# Shaping a nanobody against a single-stranded DNA-binding protein

The surface covered by the starting nanobody centered on a helical stretch of the target, where methionine, proline and tyrosine offered a nonpolar patch beside two lysines. Around it lay a few charged residues and a C-terminal tail rich in acidic and aromatic side chains. The target was a single-stranded DNA-binding protein from a Chloroflexota bacterium. All structures and effects on binding described here were computed from models of the complex, and none was measured.

Target sequence: MAYYVKTIFIGYLGKDAELSVTSSDNEFVKFSVAVNDRNGKTTWYNCMMRQSKYAKSVMPYLVKGKQVLVEGSLSASAYVDKSGEPRVSLTVWVDSVTLLGASHTRDIETDAIEFDEDNNYEYPF

Starting nanobody: QVQLVESGGGLVQAGGSLRLSCAASGSTLSNYINGWYRQAPGKQRELVAAINPLDKIKYADSVKGRFTLSRDNAKNTVYLQMNSLKPEDTAVYYCNVFRGRDYWGQGTQVTVSS

Here is the predicted structure of the unmutated complex.
Amino acid sequence: MAYYVKTIFIGYLGKDAELSVTSSDNEFVKFSVAVNDRNGKTTWYNCMMRQSKYAKSVMPYLVKGKQVLVEGSLSASAYVDKSGEPRVSLTVWVDSVTLLGASHTRDIETDAIEFDEDNNYEYPF
Amino acid sequence: QVQLVESGGGLVQAGGSLRLSCAASGSTLSNYINGWYRQAPGKQRELVAAINPLDKIKYADSVKGRFTLSRDNAKNTVYLQMNSLKPEDTAVYYCNVFRGRDYWGQGTQVTVSS
Repeated sequence: MAYYVKTIFIGYLGKDAELSVTSSDNEFVKFSVAVNDRNGKTTWYNCMMRQSKYAKSVMPYLVKGKQVLVEGSLSASAYVDKSGEPRVSLTVWVDSVTLLGASHTRDIETDAIEFDEDNNYEYPF
Repeated sequence: QVQLVESGGGLVQAGGSLRLSCAASGSTLSNYINGWYRQAPGKQRELVAAINPLDKIKYADSVKGRFTLSRDNAKNTVYLQMNSLKPEDTAVYYCNVFRGRDYWGQGTQVTVSS
């Protein structure tokens, strides 16, 4: 049986991305993204991006306040917070992250994006 | 709080060698772009060498073949081995980390006498 789920959003990182290792030795780049809708409500997505050449190349740019477009698969789980209130945790298993915003240009002249033999996704230094 | 501490600068005769070191704290260097820039009096700060998280290294044309950048992940330290030094290499050398923005060390003076 075929299935397809895609979640796409634009938002801002709440803090710098971090590396995390699961018990099965899988490395993930973790970051939380705040999405503010037209009604002024904020939804937080906990993004998990599997470590890869792409993830390594983008990691230097995934810092607090960075605007990104995220595509991935949404997973929701219920929990009870410490005050006893039911809450929902939104996790996105990231397929791609795109850097947005006016500039990710460094203060000193930087190289243009370069292609490598494996793919077109590497970010320059 | 990213902190970068350079060492290894000094006075050396032309043709000599120096090795610069930059120890980092508050940031794991292998996750970011890091390296060295330099600024001579009256000139703009320029890239000397940089390494990214994929271990790709870029050198300025003026230093290619003479300078070698390396990183020791266990010590969270980046090194610049400078060989065949010329008077025009005289500058303040700055360690750099790019993590959403550029972070800089205090700089270390390299002076190459003829």

Residues are numbered sequentially along each chain, without an antibody numbering scheme. At the outset, the binder's Y32, I33, P53, F98 and G100 all met the target's P60, while the binder's K56, R99 and D102 formed salt bridges. Each trial made one swap in the best design so far, called the current lead, and was judged against it.

## 1. K56I

K56I, in the binder's CDR2, was predicted to weaken binding greatly. The lysine had formed salt bridges with D116 and E122 in the target's tail and rested against its F125. Isoleucine can offer a nonpolar surface to a ring but has no charge for acidic partners. The variant could not be placed reliably on the target, so blaming the lost charge is only an inference.

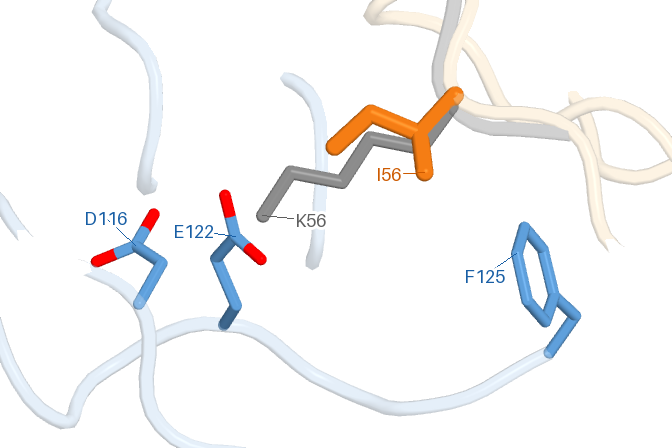
K56I laid onto the earlier design's pose near target D116, E122 and F125, with the old side chain gray, the new one orange and target residues blue. Dashes in these pictures mark polar contacts in a single prediction; the discussion ignores those that don't recur across predictions.

## 2. Y32D

With Y32D in CDR1, predicted affinity was far lower. The tyrosine had lain against the target's P60, a common pairing of an aromatic face with a proline ring. Aspartate is short, charged and costly to bury, which probably made it a poor partner for this patch. No dependable model of the complex emerged.

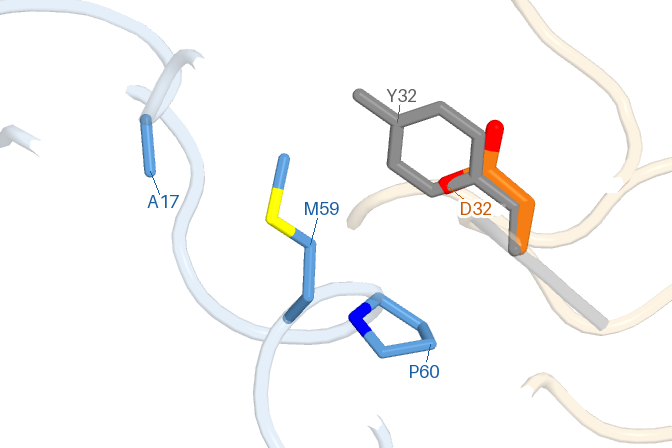
Y32D laid onto the earlier design's pose, with target A17, M59 and P60.

## 3. F98V

The CDR3 swap F98V was predicted to bind worse. Phenylalanine had reached the target's P60, Y61 and R106, whereas valine only grazed them. The binder shifted: its I33, A50 and N52 picked up the target's F115, while its I33 and K58 let go of F125. These new tail contacts apparently did not make up for the missing ring.

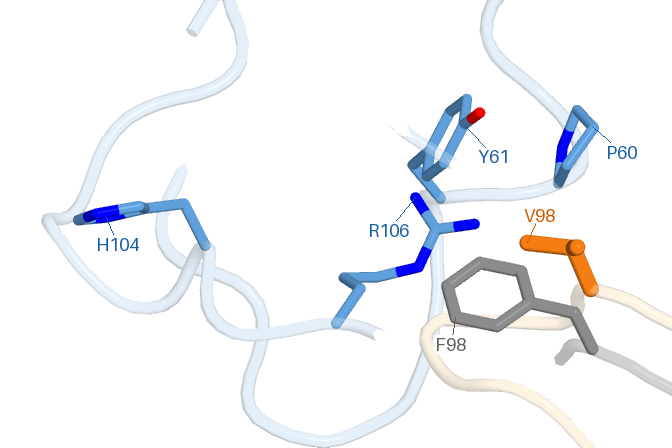
F98V beside target P60, Y61, H104 and R106.

## 4. I33F

The calculation strongly disfavored I33F in CDR1. Isoleucine had touched both P60 and F125 of the target, linking the helical patch to the tail. Phenylalanine is also hydrophobic, but its broad, rigid ring may not have fitted the same space. The variant's position on the target was too uncertain to confirm a clash.

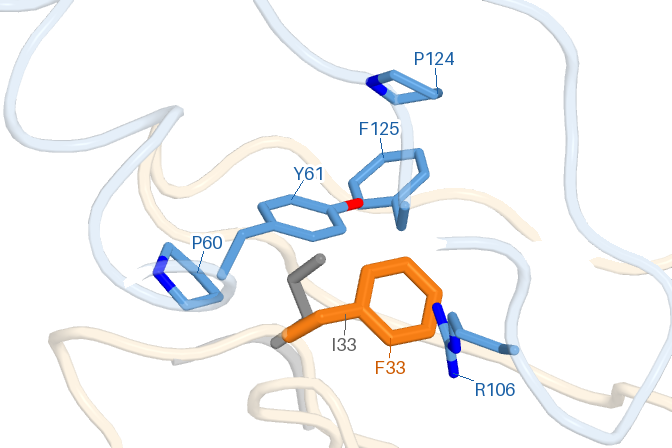
I33F laid onto the earlier design's pose, with target P60, Y61, R106, P124 and F125.

## 5. N31L

N31L, also in CDR1, was predicted to strengthen binding. Asparagine had contacted only the target's M59. Leucine kept that contact and also reached L19 on a target strand. Both partners are nonpolar, so replacing a polar amide with a hydrocarbon side chain probably extended the hydrophobic interface. This variant became the current lead.

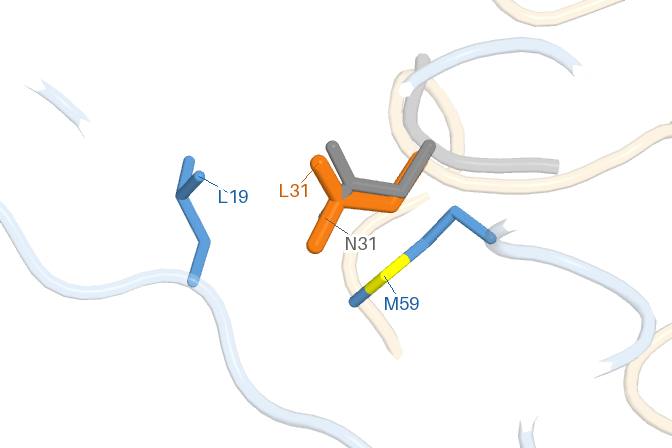
N31L beside target L19 and M59.

## 6. K56I

Repeated on the lead carrying L31, K56I was again predicted to bind far worse, and no trustworthy bound arrangement was found. In this background the binder's K56 had no persistent contact with the target, so broken salt bridges could not account for the result. A looser attraction to the acidic tail, or an effect on the shape of CDR2, might explain both trials.

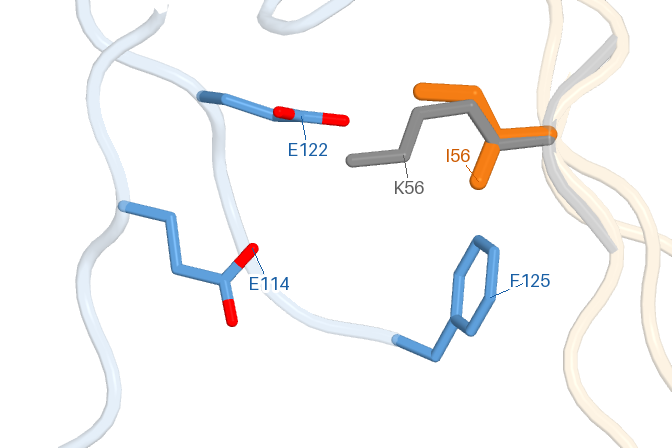
K56I laid onto the earlier design's pose, with target E114, E122 and F125.

## 7. I33V

I33V was predicted to impair binding severely. In the current lead, isoleucine sat against the target's P60. Valine, one carbon shorter, contacted the target's F125 instead, and the binder moved. Together with I33F, this suggested that position 33 needed a close fit that neither a larger nor a smaller hydrophobic residue had supplied.

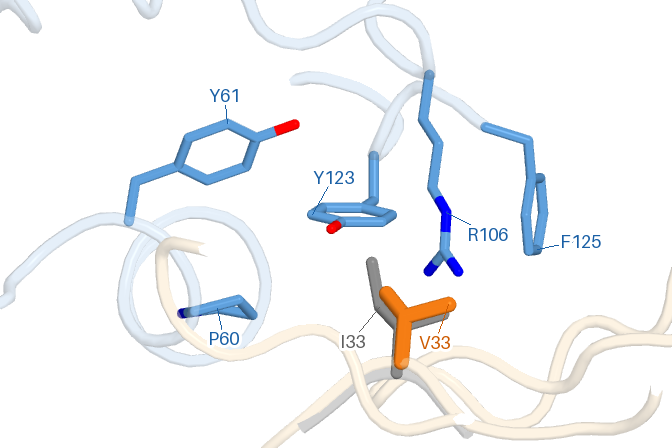
I33V beside target P60, Y61, R106, Y123 and F125.

## 8. Y32D

When Y32D was tried next to L31, predicted affinity again fell steeply. The tyrosine had still been resting on the target's P60, and the aspartate variant once more lacked a credible docking position. The added leucine evidently could not compensate for trading this ring for a charge.

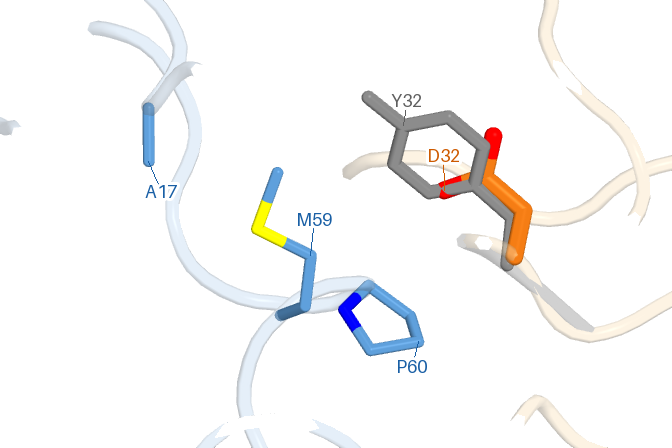
Y32D laid onto the earlier design's pose, near target A17, M59 and P60.

## 9. F98V

On the current lead, F98V was predicted to weaken binding by a wide margin. Contacts with the target's P60, Y61 and R106 dwindled to a faint brush with P60 and Y61. As in trial 3, valine seemed too short to cover the surface that phenylalanine had spanned.

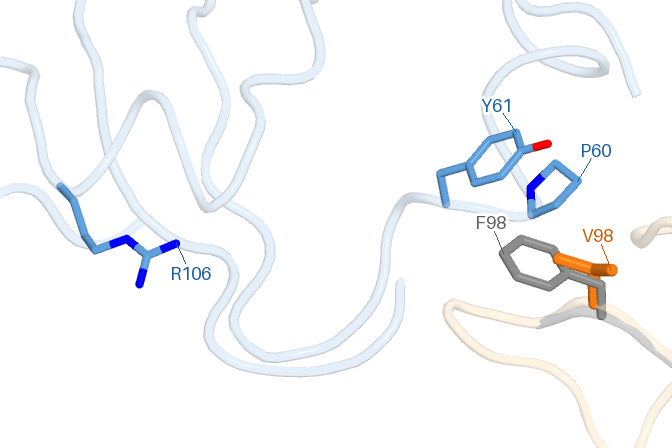
F98V with target P60, Y61 and R106.

## 10. K56V

K56V was heavily disfavored by the calculation. The binder's lysine had no stable partner in the lead, and the valine variant could not be positioned with confidence, so the contacts did not explain the loss. Like isoleucine, valine is uncharged and branched close to the backbone, and either property could have mattered.

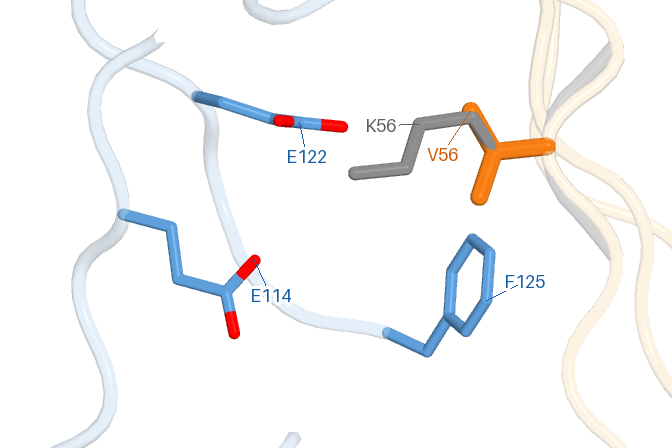
K56V laid onto the earlier design's pose, with target E114, E122 and F125.

## 11. G100P

The CDR3 variant G100P was predicted to bind much worse. Glycine had made a backbone-to-backbone hydrogen bond with the target's P60. Because a proline within a chain has no amide hydrogen, that bond must have run from the glycine's NH to the target's carbonyl. Proline at binder position 100 removed this donor and restricted the backbone, plausible reasons why no reliable complex was obtained.

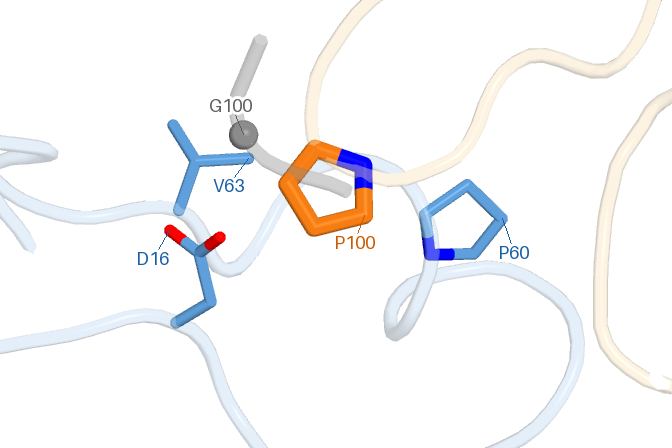
G100P near target D16, P60 and V63.

## 12. G100L

Predicted affinity was also far lower with G100L, whose placement on the target remained unresolved. Leucine retains the NH that glycine had offered to the target's P60, so a missing donor could not explain both swaps. More likely, this close approach needed the absence of a side chain, or a backbone conformation that glycine adopts most easily.

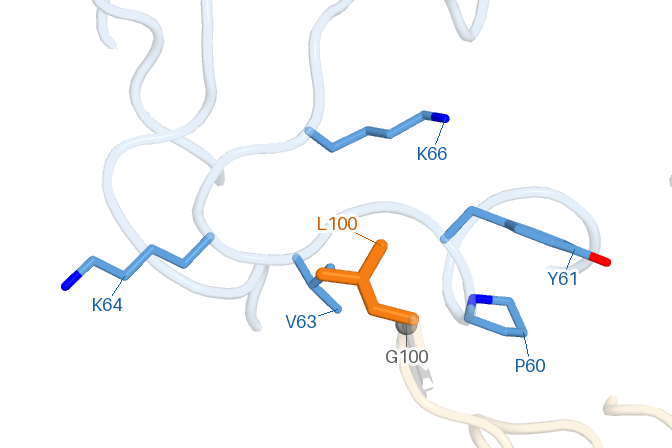
G100L laid onto the earlier design's pose, with target P60, Y61, V63, K64 and K66.

## 13. D102I

D102I, in CDR3, was predicted to improve binding. Aspartate had formed a salt bridge with the target's R106, while isoleucine found no lasting partner. The binder settled differently, with its Y32 gaining the target's M59 and its F98 losing R106. The benefit was therefore probably indirect: releasing the arginine may have let the binder sit better on the helical patch. The variant, carrying N31L/D102I, became the current lead.

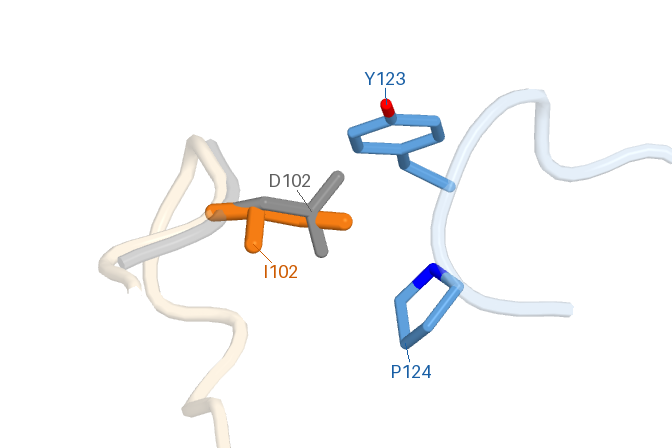
D102I with the old binder laid onto the new pose, near target Y123 and P124.

## 14. F98L

F98L was predicted to weaken binding sharply. Leucine still contacted the target's P60 and Y61, as phenylalanine had, but the binder was displaced. Its N52 moved from the target's F115 to F125, and its K58 lost F115. Keeping the same partners at position 98 was thus not enough, and the ring's size or flat shape may have helped set the binder's orientation.

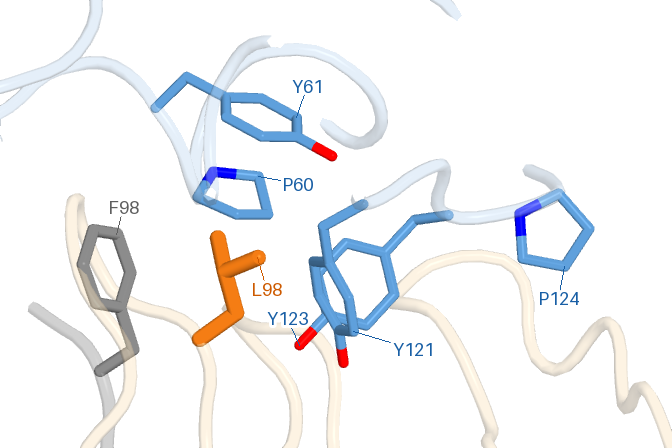
F98L beside target P60, Y61, Y121, Y123 and P124.

## 15. F98R

With F98R, the binder was predicted to bind far worse, and the calculation gave no convincing complex. Arginine has ample length, but it brought a flexible, charged side chain to where phenylalanine had covered the target's P60 and Y61. Alongside valine and leucine, it pointed to a preference for an uncharged aromatic ring.

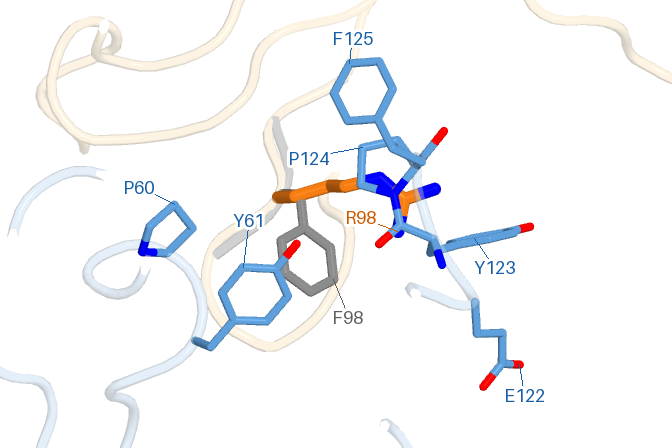
F98R laid onto the earlier design's pose, with target P60, Y61, E122, Y123, P124 and F125.

## 16. Y32V

Y32V was disfavored by the calculation. Tyrosine now spanned the target's M59 and P60, whereas valine made only marginal contact with P60. As the binder shifted, its R99 exchanged a salt bridge with the target's D16 for a hydrogen bond to the backbone of A17 and a contact with V63. Since both nonpolar valine and charged aspartate lost out, the reach of the ring probably mattered.

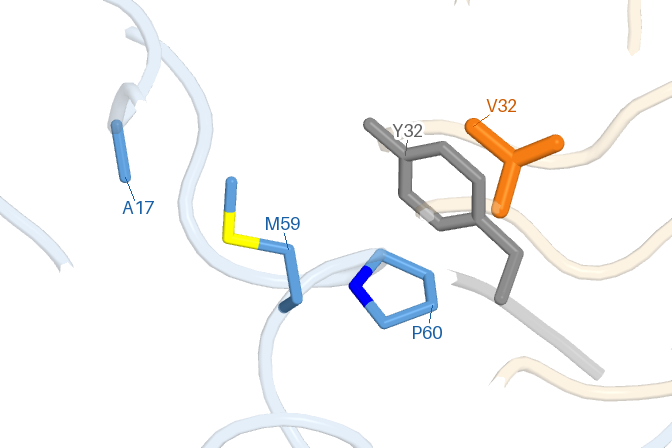
Y32V beside target A17, M59 and P60.

## What this target wants from a binder

The best design overall carried N31L/D102I. Its predicted affinity was far higher than that of the starting nanobody, and its interface was modelled with confidence.

Final nanobody: QVQLVESGGGLVQAGGSLRLSCAASGSTLSLYINGWYRQAPGKQRELVAAINPLDKIKYADSVKGRFTLSRDNAKNTVYLQMNSLKPEDTAVYYCNVFRGRIYWGQGTQVTVSS

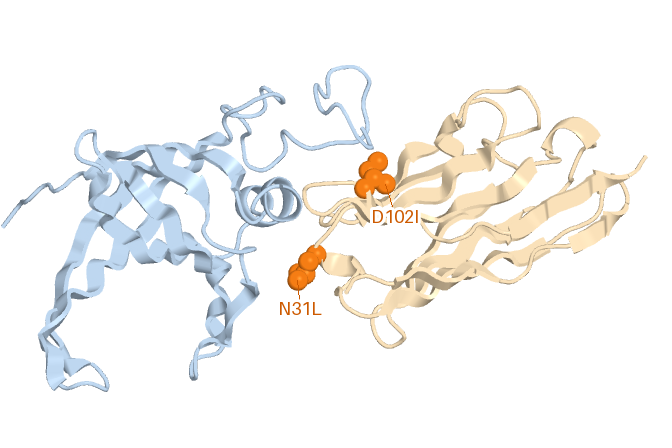
The whole final complex, with the target pale blue, the binder pale orange and the side chains that differ from the start as orange spheres.

The predictions favored a close, mostly nonpolar fit around the target's M59, P60 and Y61. On the binder, that meant leucine at 31 to reach L19 and M59, tyrosine at 32 across M59 and P60, isoleucine at 33 against P60 and F125, and phenylalanine at 98 over P60 and Y61. Glycine was preferred at 100, where the backbone hydrogen-bonded to P60.

Other contacts framed this core, though no swap tested them directly. The binder's P53 met the target's K56 and P60, and its L54 met the target's K53 and K56. Its N52 and K58 lay against the target's F115, and its R99 paired with the target's D16.

Contacts alone were an incomplete guide to charged positions. The calculation favored keeping the binder's K56 even without a persistent partner, yet preferred isoleucine at 102 to a salt-bridging aspartate. The changes it argued against were replacing the rings at 32 or 98 with smaller or charged side chains, resizing 33, giving up the glycine at 100, and putting a branched hydrophobic residue at 56.